The target was the type II toxin-antitoxin system HicB family antitoxin from a Chloroflexota bacterium.

Target sequence: MMEYKGYIAETEYDDIAKVYCGSVTNTAPCPIAIFHADHPEDMMREFQVSVDEYLDWCAEDGVEPVRPHTHTA

Starting antibody Fv, numbered sequentially along each chain: VH: EVQLVESGGALVQPGRSLRLSCAASGFTISSYDMHWVRQAPGKGLEWVSGISSRGGRTGYADSVKGRFTISRDNAKNSLYLQVNSLRAEDTALYYCVKYRILPSYNNPGSFVPHYWGQGTLVTVSS VL: DIVMTQFPLSLPVTPGEPASISCRSSQSENSKILSLLIDWYLQKPGQSPQLLIYLASFRASGVPDRFSGSGSGTDFTLKISRVEAEDVGVYYCMQIFPSRTFGQGTRLEIK

All structures and outcomes here came from a structure prediction model, and real binding may differ.

## Step 1: T28H, S31I, F58Q

Heavy-chain T28H with light-chain S31I and F58Q reduced predicted binding. In the starting design, heavy-chain T28 hydrogen-bonded to target E60, light-chain S31 to target E12 and D14, and light-chain F58 lay against target P29 and C30. The variant could not be placed reliably, but isoleucine has no hydroxyl to offer those acids, and glutamine lacks the ring's flat surface. The starting design remained the incumbent.

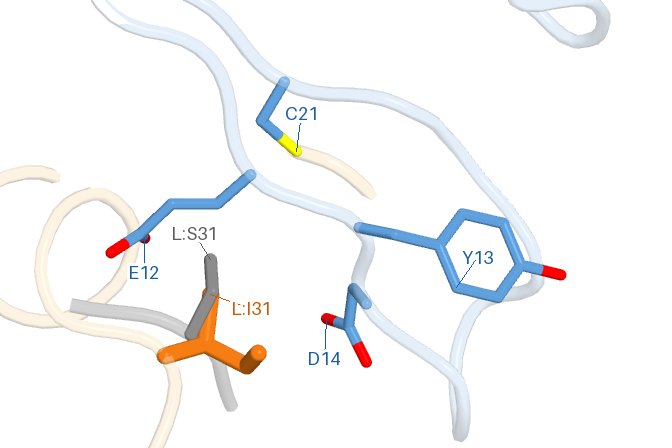
Light-chain S31I, with the old side chain gray, the new one orange, and target E12, Y13, D14 and C21 blue. The close-ups each come from a single predicted structure, whose polar contacts are dashed; the text goes by what most predictions agree on, which may be fewer bonds.

## Step 2: N30W, L34D, L55K

Light-chain N30W, L34D and L55K gave a large predicted loss. On that chain, N30 had hydrogen-bonded to target D14, L34 had rested on target D14 and C21, and L55 had only grazed the surface. The new binding geometry was uncertain, though an aspartate beside target D14 would plausibly replace packing with repulsion.

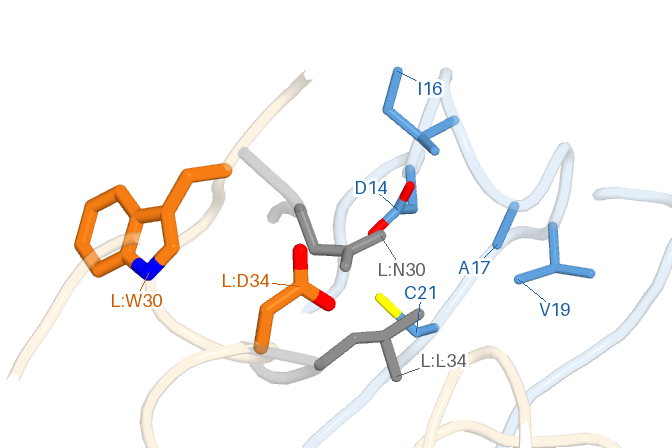
Light-chain N30W and L34D, overlaid on the earlier pose, near target D14, I16 and C21.

## Step 3: F111N, I33Q, F97N

Predicted binding fell sharply with heavy-chain F111N plus light-chain I33Q and F97N. Heavy-chain F111 had covered target C30, light-chain I33 had lain across target E12 and C21 to S23, and light-chain F97 had met target V19 and H36. No dependable pose emerged. Turning these hydrophobic groups into amides probably made them less favorable to bury.

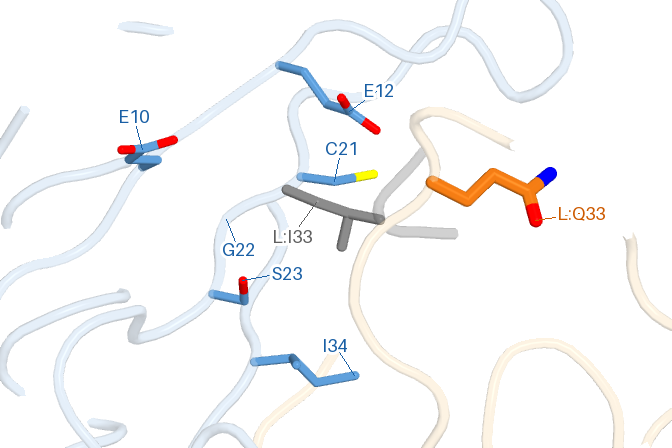
Light-chain I33Q beside target E12, C21, G22 and S23.

## Step 4: S53H, Q27W, F97Y

Combining heavy-chain S53H with light-chain Q27W and F97Y produced a predicted loss. Heavy-chain S53 had hydrogen-bonded to target E53, while light-chain Q27 touched target I16 and light-chain F97 touched target V19 and H36. Every replacement was larger, so crowding was possible, but the variant's placement was too uncertain to tell.

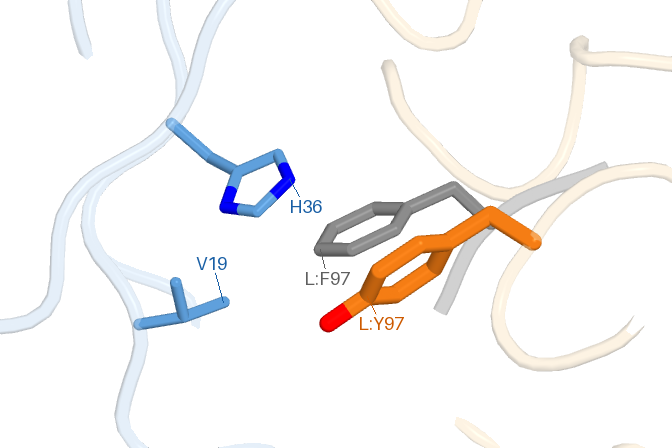
Light-chain F97Y next to target V19 and H36.

## Step 5: S30R, G55R, Y105E

Heavy-chain S30R, G55R and Y105E improved predicted binding, and all were carried into the new incumbent. The pose shifted. Heavy-chain R30 formed a salt bridge with target E60, which the serine had only brushed. Heavy-chain R55 reached target V49 and paired with target E53, where glycine had offered no stable contact. Heavy-chain R54 also gained a bridge to target E60, although heavy-chain S53 lost its hydrogen bond.

Positive charge facing this acidic helix was the likeliest benefit. Heavy-chain position 105 had no lasting contact before or after.

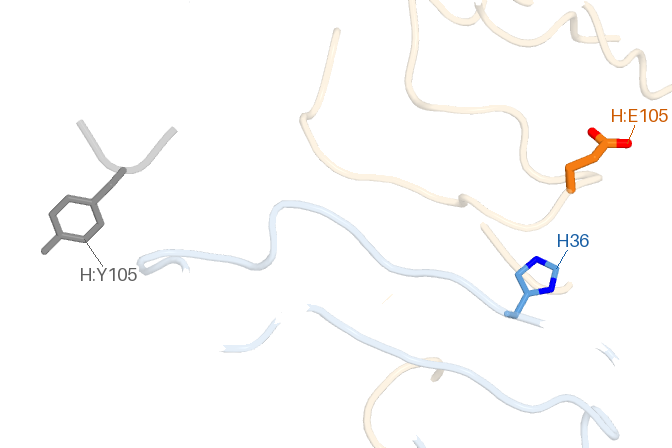
Heavy-chain Y105E with target H36, the old binder overlaid on the new pose.

## Step 6: S110P, S31N, F58L

Predicted binding was reduced by heavy-chain S110P with light-chain S31N and F58L. Light-chain N31 hydrogen-bonded to target D14 but gave up the serine's bond to target E12. Light-chain L58 only skimmed target C30, whereas phenylalanine had covered both it and target P29, suggesting that this patch needs a broad side chain. Neither residue at heavy-chain 110 engaged the target.

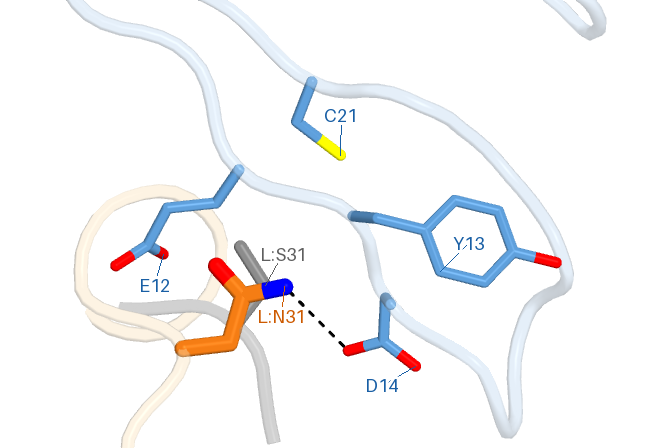
Light-chain S31N alongside target E12, Y13, D14 and C21.

## Step 7: S31G, S28Y, I33L

A predicted loss followed heavy-chain S31G with light-chain S28Y and I33L. The glycine removed a hydrogen bond to target E60. Light-chain L33 touched target C21 and I34 but lacked isoleucine's backbone bond to target E12 and its spread over target G22 and S23, so shape seemed to matter as well as hydrophobicity. Closer packing of light-chain Y28 against target I16 did not compensate.

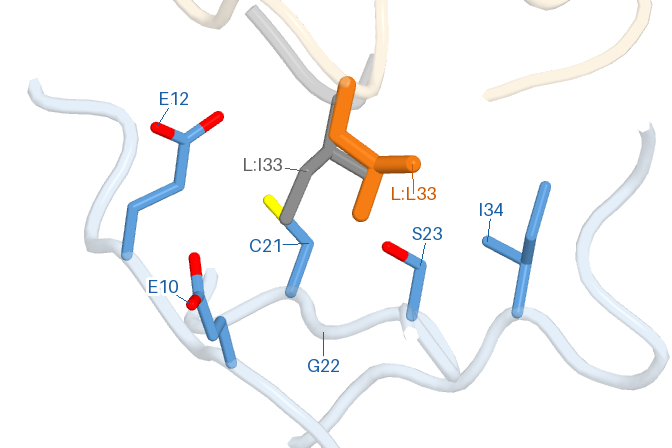
Light-chain I33L among target E12, C21, G22, S23 and I34.

## Step 8: P108D, S110L, P98Y

Heavy-chain P108D and S110L with light-chain P98Y lowered predicted binding. Light-chain P98 had grazed target A17, and the tyrosine settled against target V19 in a shifted pose. Neither heavy-chain position held a contact in either design, so the contacts did not explain the loss.

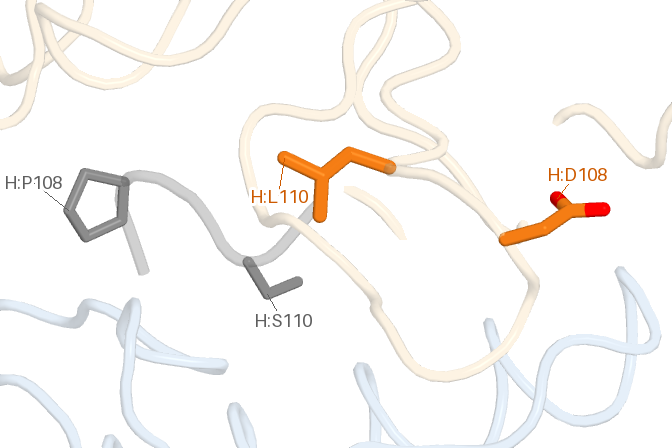
Heavy-chain S110L and P108D, the old binder overlaid on the new pose, with no target residue near enough to draw.

## Step 9: S110T, F111P, P113F

Heavy-chain S110T, F111P and P113F brought a predicted gain and entered the incumbent. The threonine packed against target C30, which the serine had not steadily reached, and the new phenylalanine brushed target D61. Heavy-chain F111 had already lost its target contact, and proline made none either. Elsewhere, heavy-chain R54 gained packing against target E53. Relocating a proline may have reshaped CDR-H3, but no substitution was tested alone.

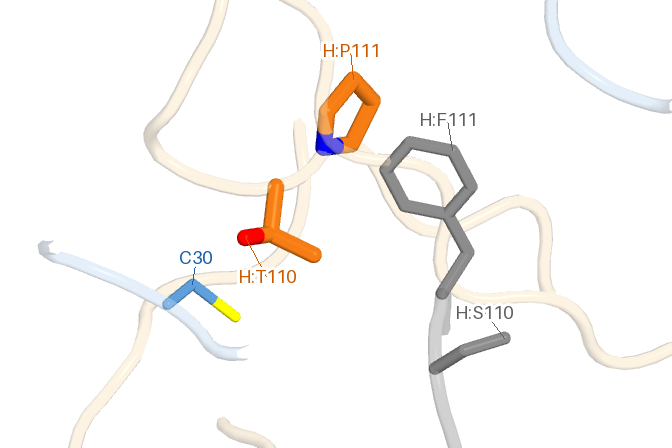
Heavy-chain S110T and F111P near target C30, the old binder superimposed on the new pose.

## Step 10: I96S, F97L, S99P

With light-chain I96S, F97L and S99P, predicted binding improved, making this variant the incumbent. The leucine retained phenylalanine's contacts with target V19 and H36, and the other two positions still had no stable partner.

The contacts changed elsewhere. Heavy-chain S53 gained packing and a hydrogen bond with target W57, and light-chain I2 met target A17, while heavy-chain R54 and light-chain Q27 and S31 lost some packing. The benefit may have been indirect, through the shape of CDR-L3.

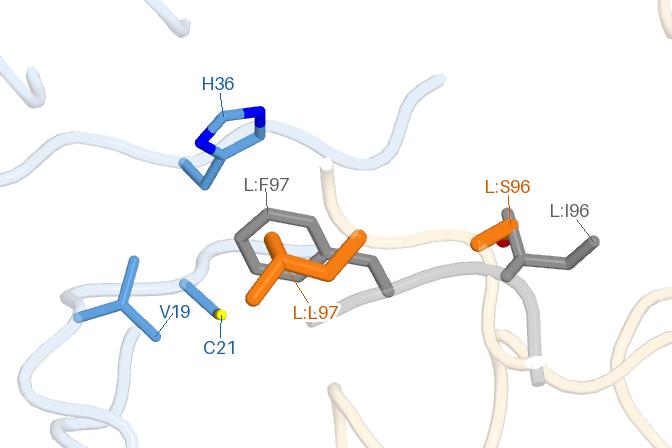
Light-chain F97L and I96S with target V19, C21 and H36.

## Step 11: S53R, L34D, L55N

Heavy-chain S53R with light-chain L34D and L55N greatly reduced predicted binding. The arginine replaced a small residue fitted against target W57, and the aspartate replaced the leucine on target D14 and C21. Light-chain L55 had been marginal. With no trustworthy pose the cause stayed open, although both variants carrying light-chain L34D fared badly, consistent with repulsion from target D14.

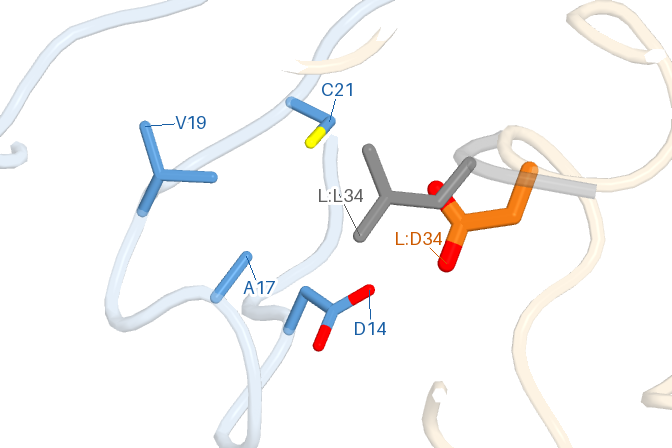
Light-chain L34D beside target D14, A17, V19 and C21.

## Step 12: I101F, I33Q, P98H

Heavy-chain I101F with light-chain I33Q and P98H caused a large predicted loss. Light-chain Q33 kept the backbone bond to target E12 but no longer covered target T11 or S23, again suggesting that isoleucine fitted these strands better. Light-chain position 98 traded target H36 for V19.

Heavy-chain F101 pressed on target C30, which isoleucine had only grazed, and may have displaced heavy-chain T110 from it. Heavy-chain E105 and light-chain L36 also lost packing.

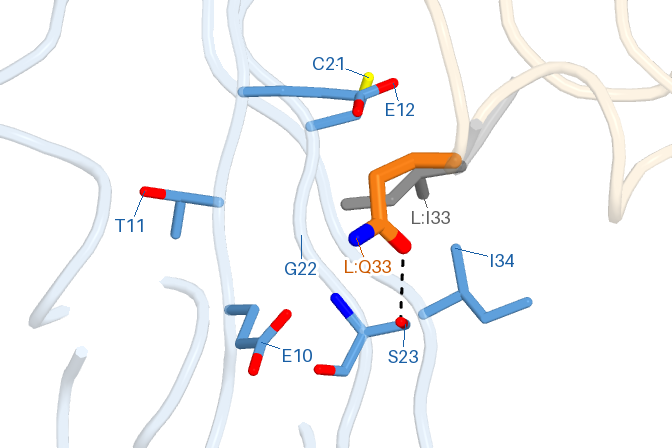
Light-chain I33Q with target T11, E12, C21, G22 and S23.

## Step 13: S31F, R100W, K32N

Predicted binding dropped steeply after heavy-chain S31F and R100W with light-chain K32N. Heavy-chain F31 lay against target E60 without the serine's hydrogen bonds to target W57 and E60. Heavy-chain W100 still met target W57 but could not reproduce arginine's salt bridge to target D61, and heavy-chain S53 came away from target W57. Light-chain N32 preserved the backbone bond to target E12, so the lost polar pairings along the helix seemed the likelier cause.

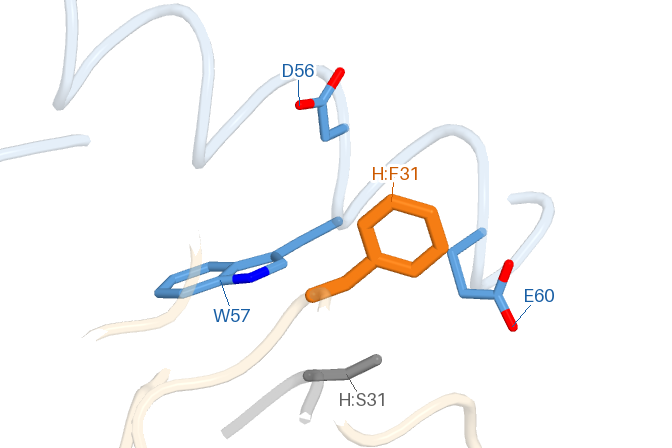
Heavy-chain S31F next to target D56, W57 and E60.

## Step 14: S53H, R100H, F58I

The combination of heavy-chain S53H and R100H with light-chain F58I gave a large predicted loss. Heavy-chain H53 touched target E53 instead of bonding to target W57. Heavy-chain H100 stayed against target W57 but, being shorter than arginine and mostly neutral, made no bridge to target D61. Light-chain I58, like leucine earlier, lost target P29 and scarcely reached target C30. Any of these could have contributed.

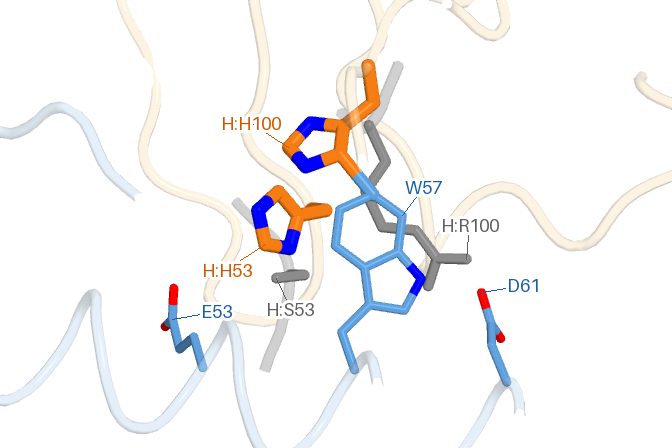
Heavy-chain S53H and R100H near target E53, W57 and D61.

## Step 15: R30S, R55G, E105Y

The heavy-chain reversions R30S, R55G and E105Y strongly reduced predicted binding. In the incumbent, heavy-chain R30 no longer had a stable partner, but heavy-chain R55 bridged to target E46 and leaned on target V49, and glycine did neither.

Heavy-chain E105 had by now come to pack and hydrogen-bond with target E64 and R67, whereas tyrosine merely brushed target A28, P29 and V66. Heavy-chain positions 55 and 105 therefore probably mattered most.

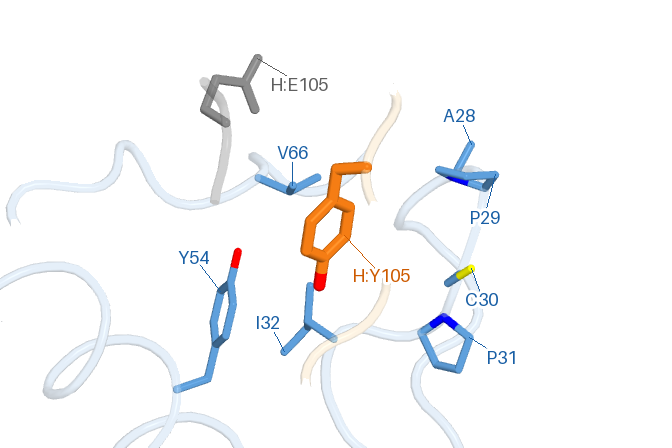
Heavy-chain E105Y near target A28, P29 and V66, the old binder overlaid on the new pose.

## Step 16: R30S, T110S, P99S

Heavy-chain R30S and T110S with light-chain P99S led to a predicted loss. Heavy-chain S110 still touched target C30, and the other two sites had no stable contact either way, so direct contacts offered no explanation. Packing disappeared elsewhere, at target R67, I34 and V19, perhaps because the serines left the loops less constrained.

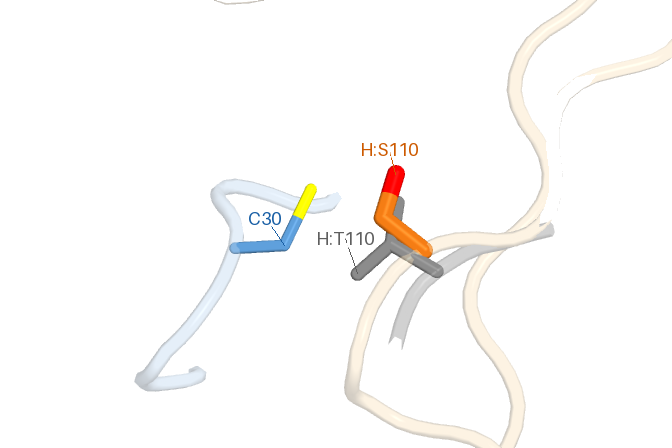
Heavy-chain T110S beside target C30.

## Step 17: R55G, L102P, L97F

Predicted binding was much reduced by heavy-chain R55G and L102P with light-chain L97F. Glycine again gave up target E46 and V49, and proline lost the leucine's packing against target Y54, W57 and D61. The pose shifted, with heavy-chain S53 and P103 also losing contacts. Light-chain F97 retained target V19 and H36, which pointed toward the heavy-chain substitutions as the larger cost.

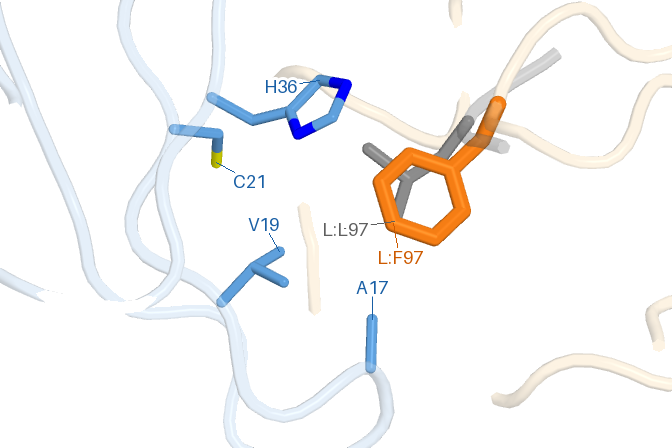
Light-chain L97F with target A17, V19, C21 and H36.

## Step 18: R55M, P103F, E105R

Heavy-chain R55M, P103F and E105R resulted in a large predicted loss. Methionine could not form the salt bridge to target E46 and only skimmed target V49 and E53. Phenylalanine kept the backbone bond to target Y54 but exchanged proline's packing on target I32 and Y54 for target C30, which heavy-chain T110 vacated. Heavy-chain R105 retained the backbone bond to target E64, yet lost the hydrogen bond to target R67 and put a like charge beside it, probably an unfavorable arrangement.

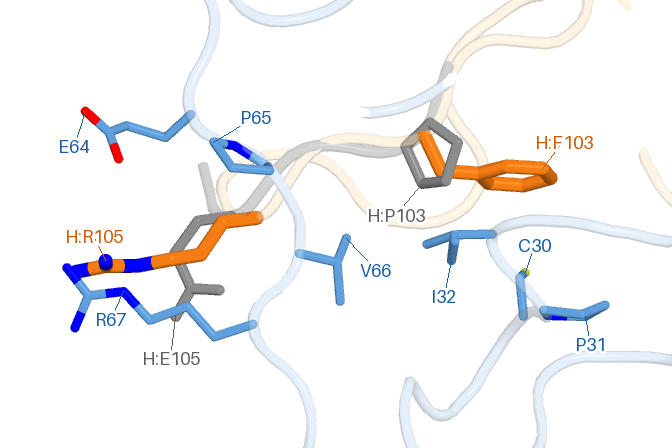
Heavy-chain P103F and E105R near target C30, I32, E64 and R67.

## What the predictions favored

The best design was the incumbent from step 10, a large predicted gain over the start, with an interface modelled at moderate confidence. It carried heavy-chain S30R, G55R, Y105E, S110T, F111P and P113F, plus light-chain I96S, F97L and S99P.

Final sequence: VH: EVQLVESGGALVQPGRSLRLSCAASGFTIRSYDMHWVRQAPGKGLEWVSGISSRRGRTGYADSVKGRFTISRDNAKNSLYLQVNSLRAEDTALYYCVKYRILPSENNPGTPVFHYWGQGTLVTVSS VL: DIVMTQFPLSLPVTPGEPASISCRSSQSENSKILSLLIDWYLQKPGQSPQLLIYLASFRASGVPDRFSGSGSGTDFTLKISRVEAEDVGVYYCMQSLPPRTFGQGTRLEIK

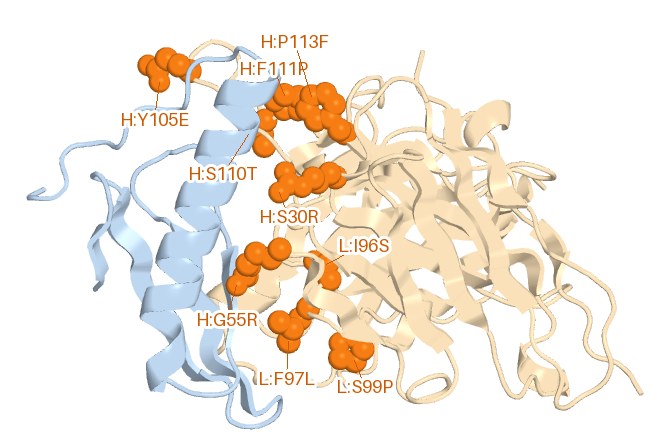
The final complex, with the target pale blue, the binder pale orange and side chains that differ from the start as orange spheres.

Because substitutions came in groups, preferences at single positions remain inferences. Along the target's acidic helix, the predictions favored arginines and small hydrogen-bonding residues: heavy-chain R55 and R57 facing target E46, heavy-chain R100 facing target D61, and heavy-chain S31 and S53 near target W57 and E60. In CDR-H3, they favored compact nonpolar heavy-chain L102 and P103 against target Y54, heavy-chain E105 along the loop bearing target R67, and heavy-chain T110 on target C30.

The target's strands were best served by aliphatic light-chain residues, especially I33 and L34 around target C21, and light-chain L97 on target V19 and H36. Serine at light-chain 31 suited target D14, and phenylalanine at light-chain 58 suited target P29 and C30.

The predictions argued against polar replacements at light-chain 33 and 34, smaller side chains at light-chain 58, bulky residues at heavy-chain 31 and 53, removing the salt-bridging arginines at heavy-chain 55 and 100, and placing like charges beside target D14 or R67.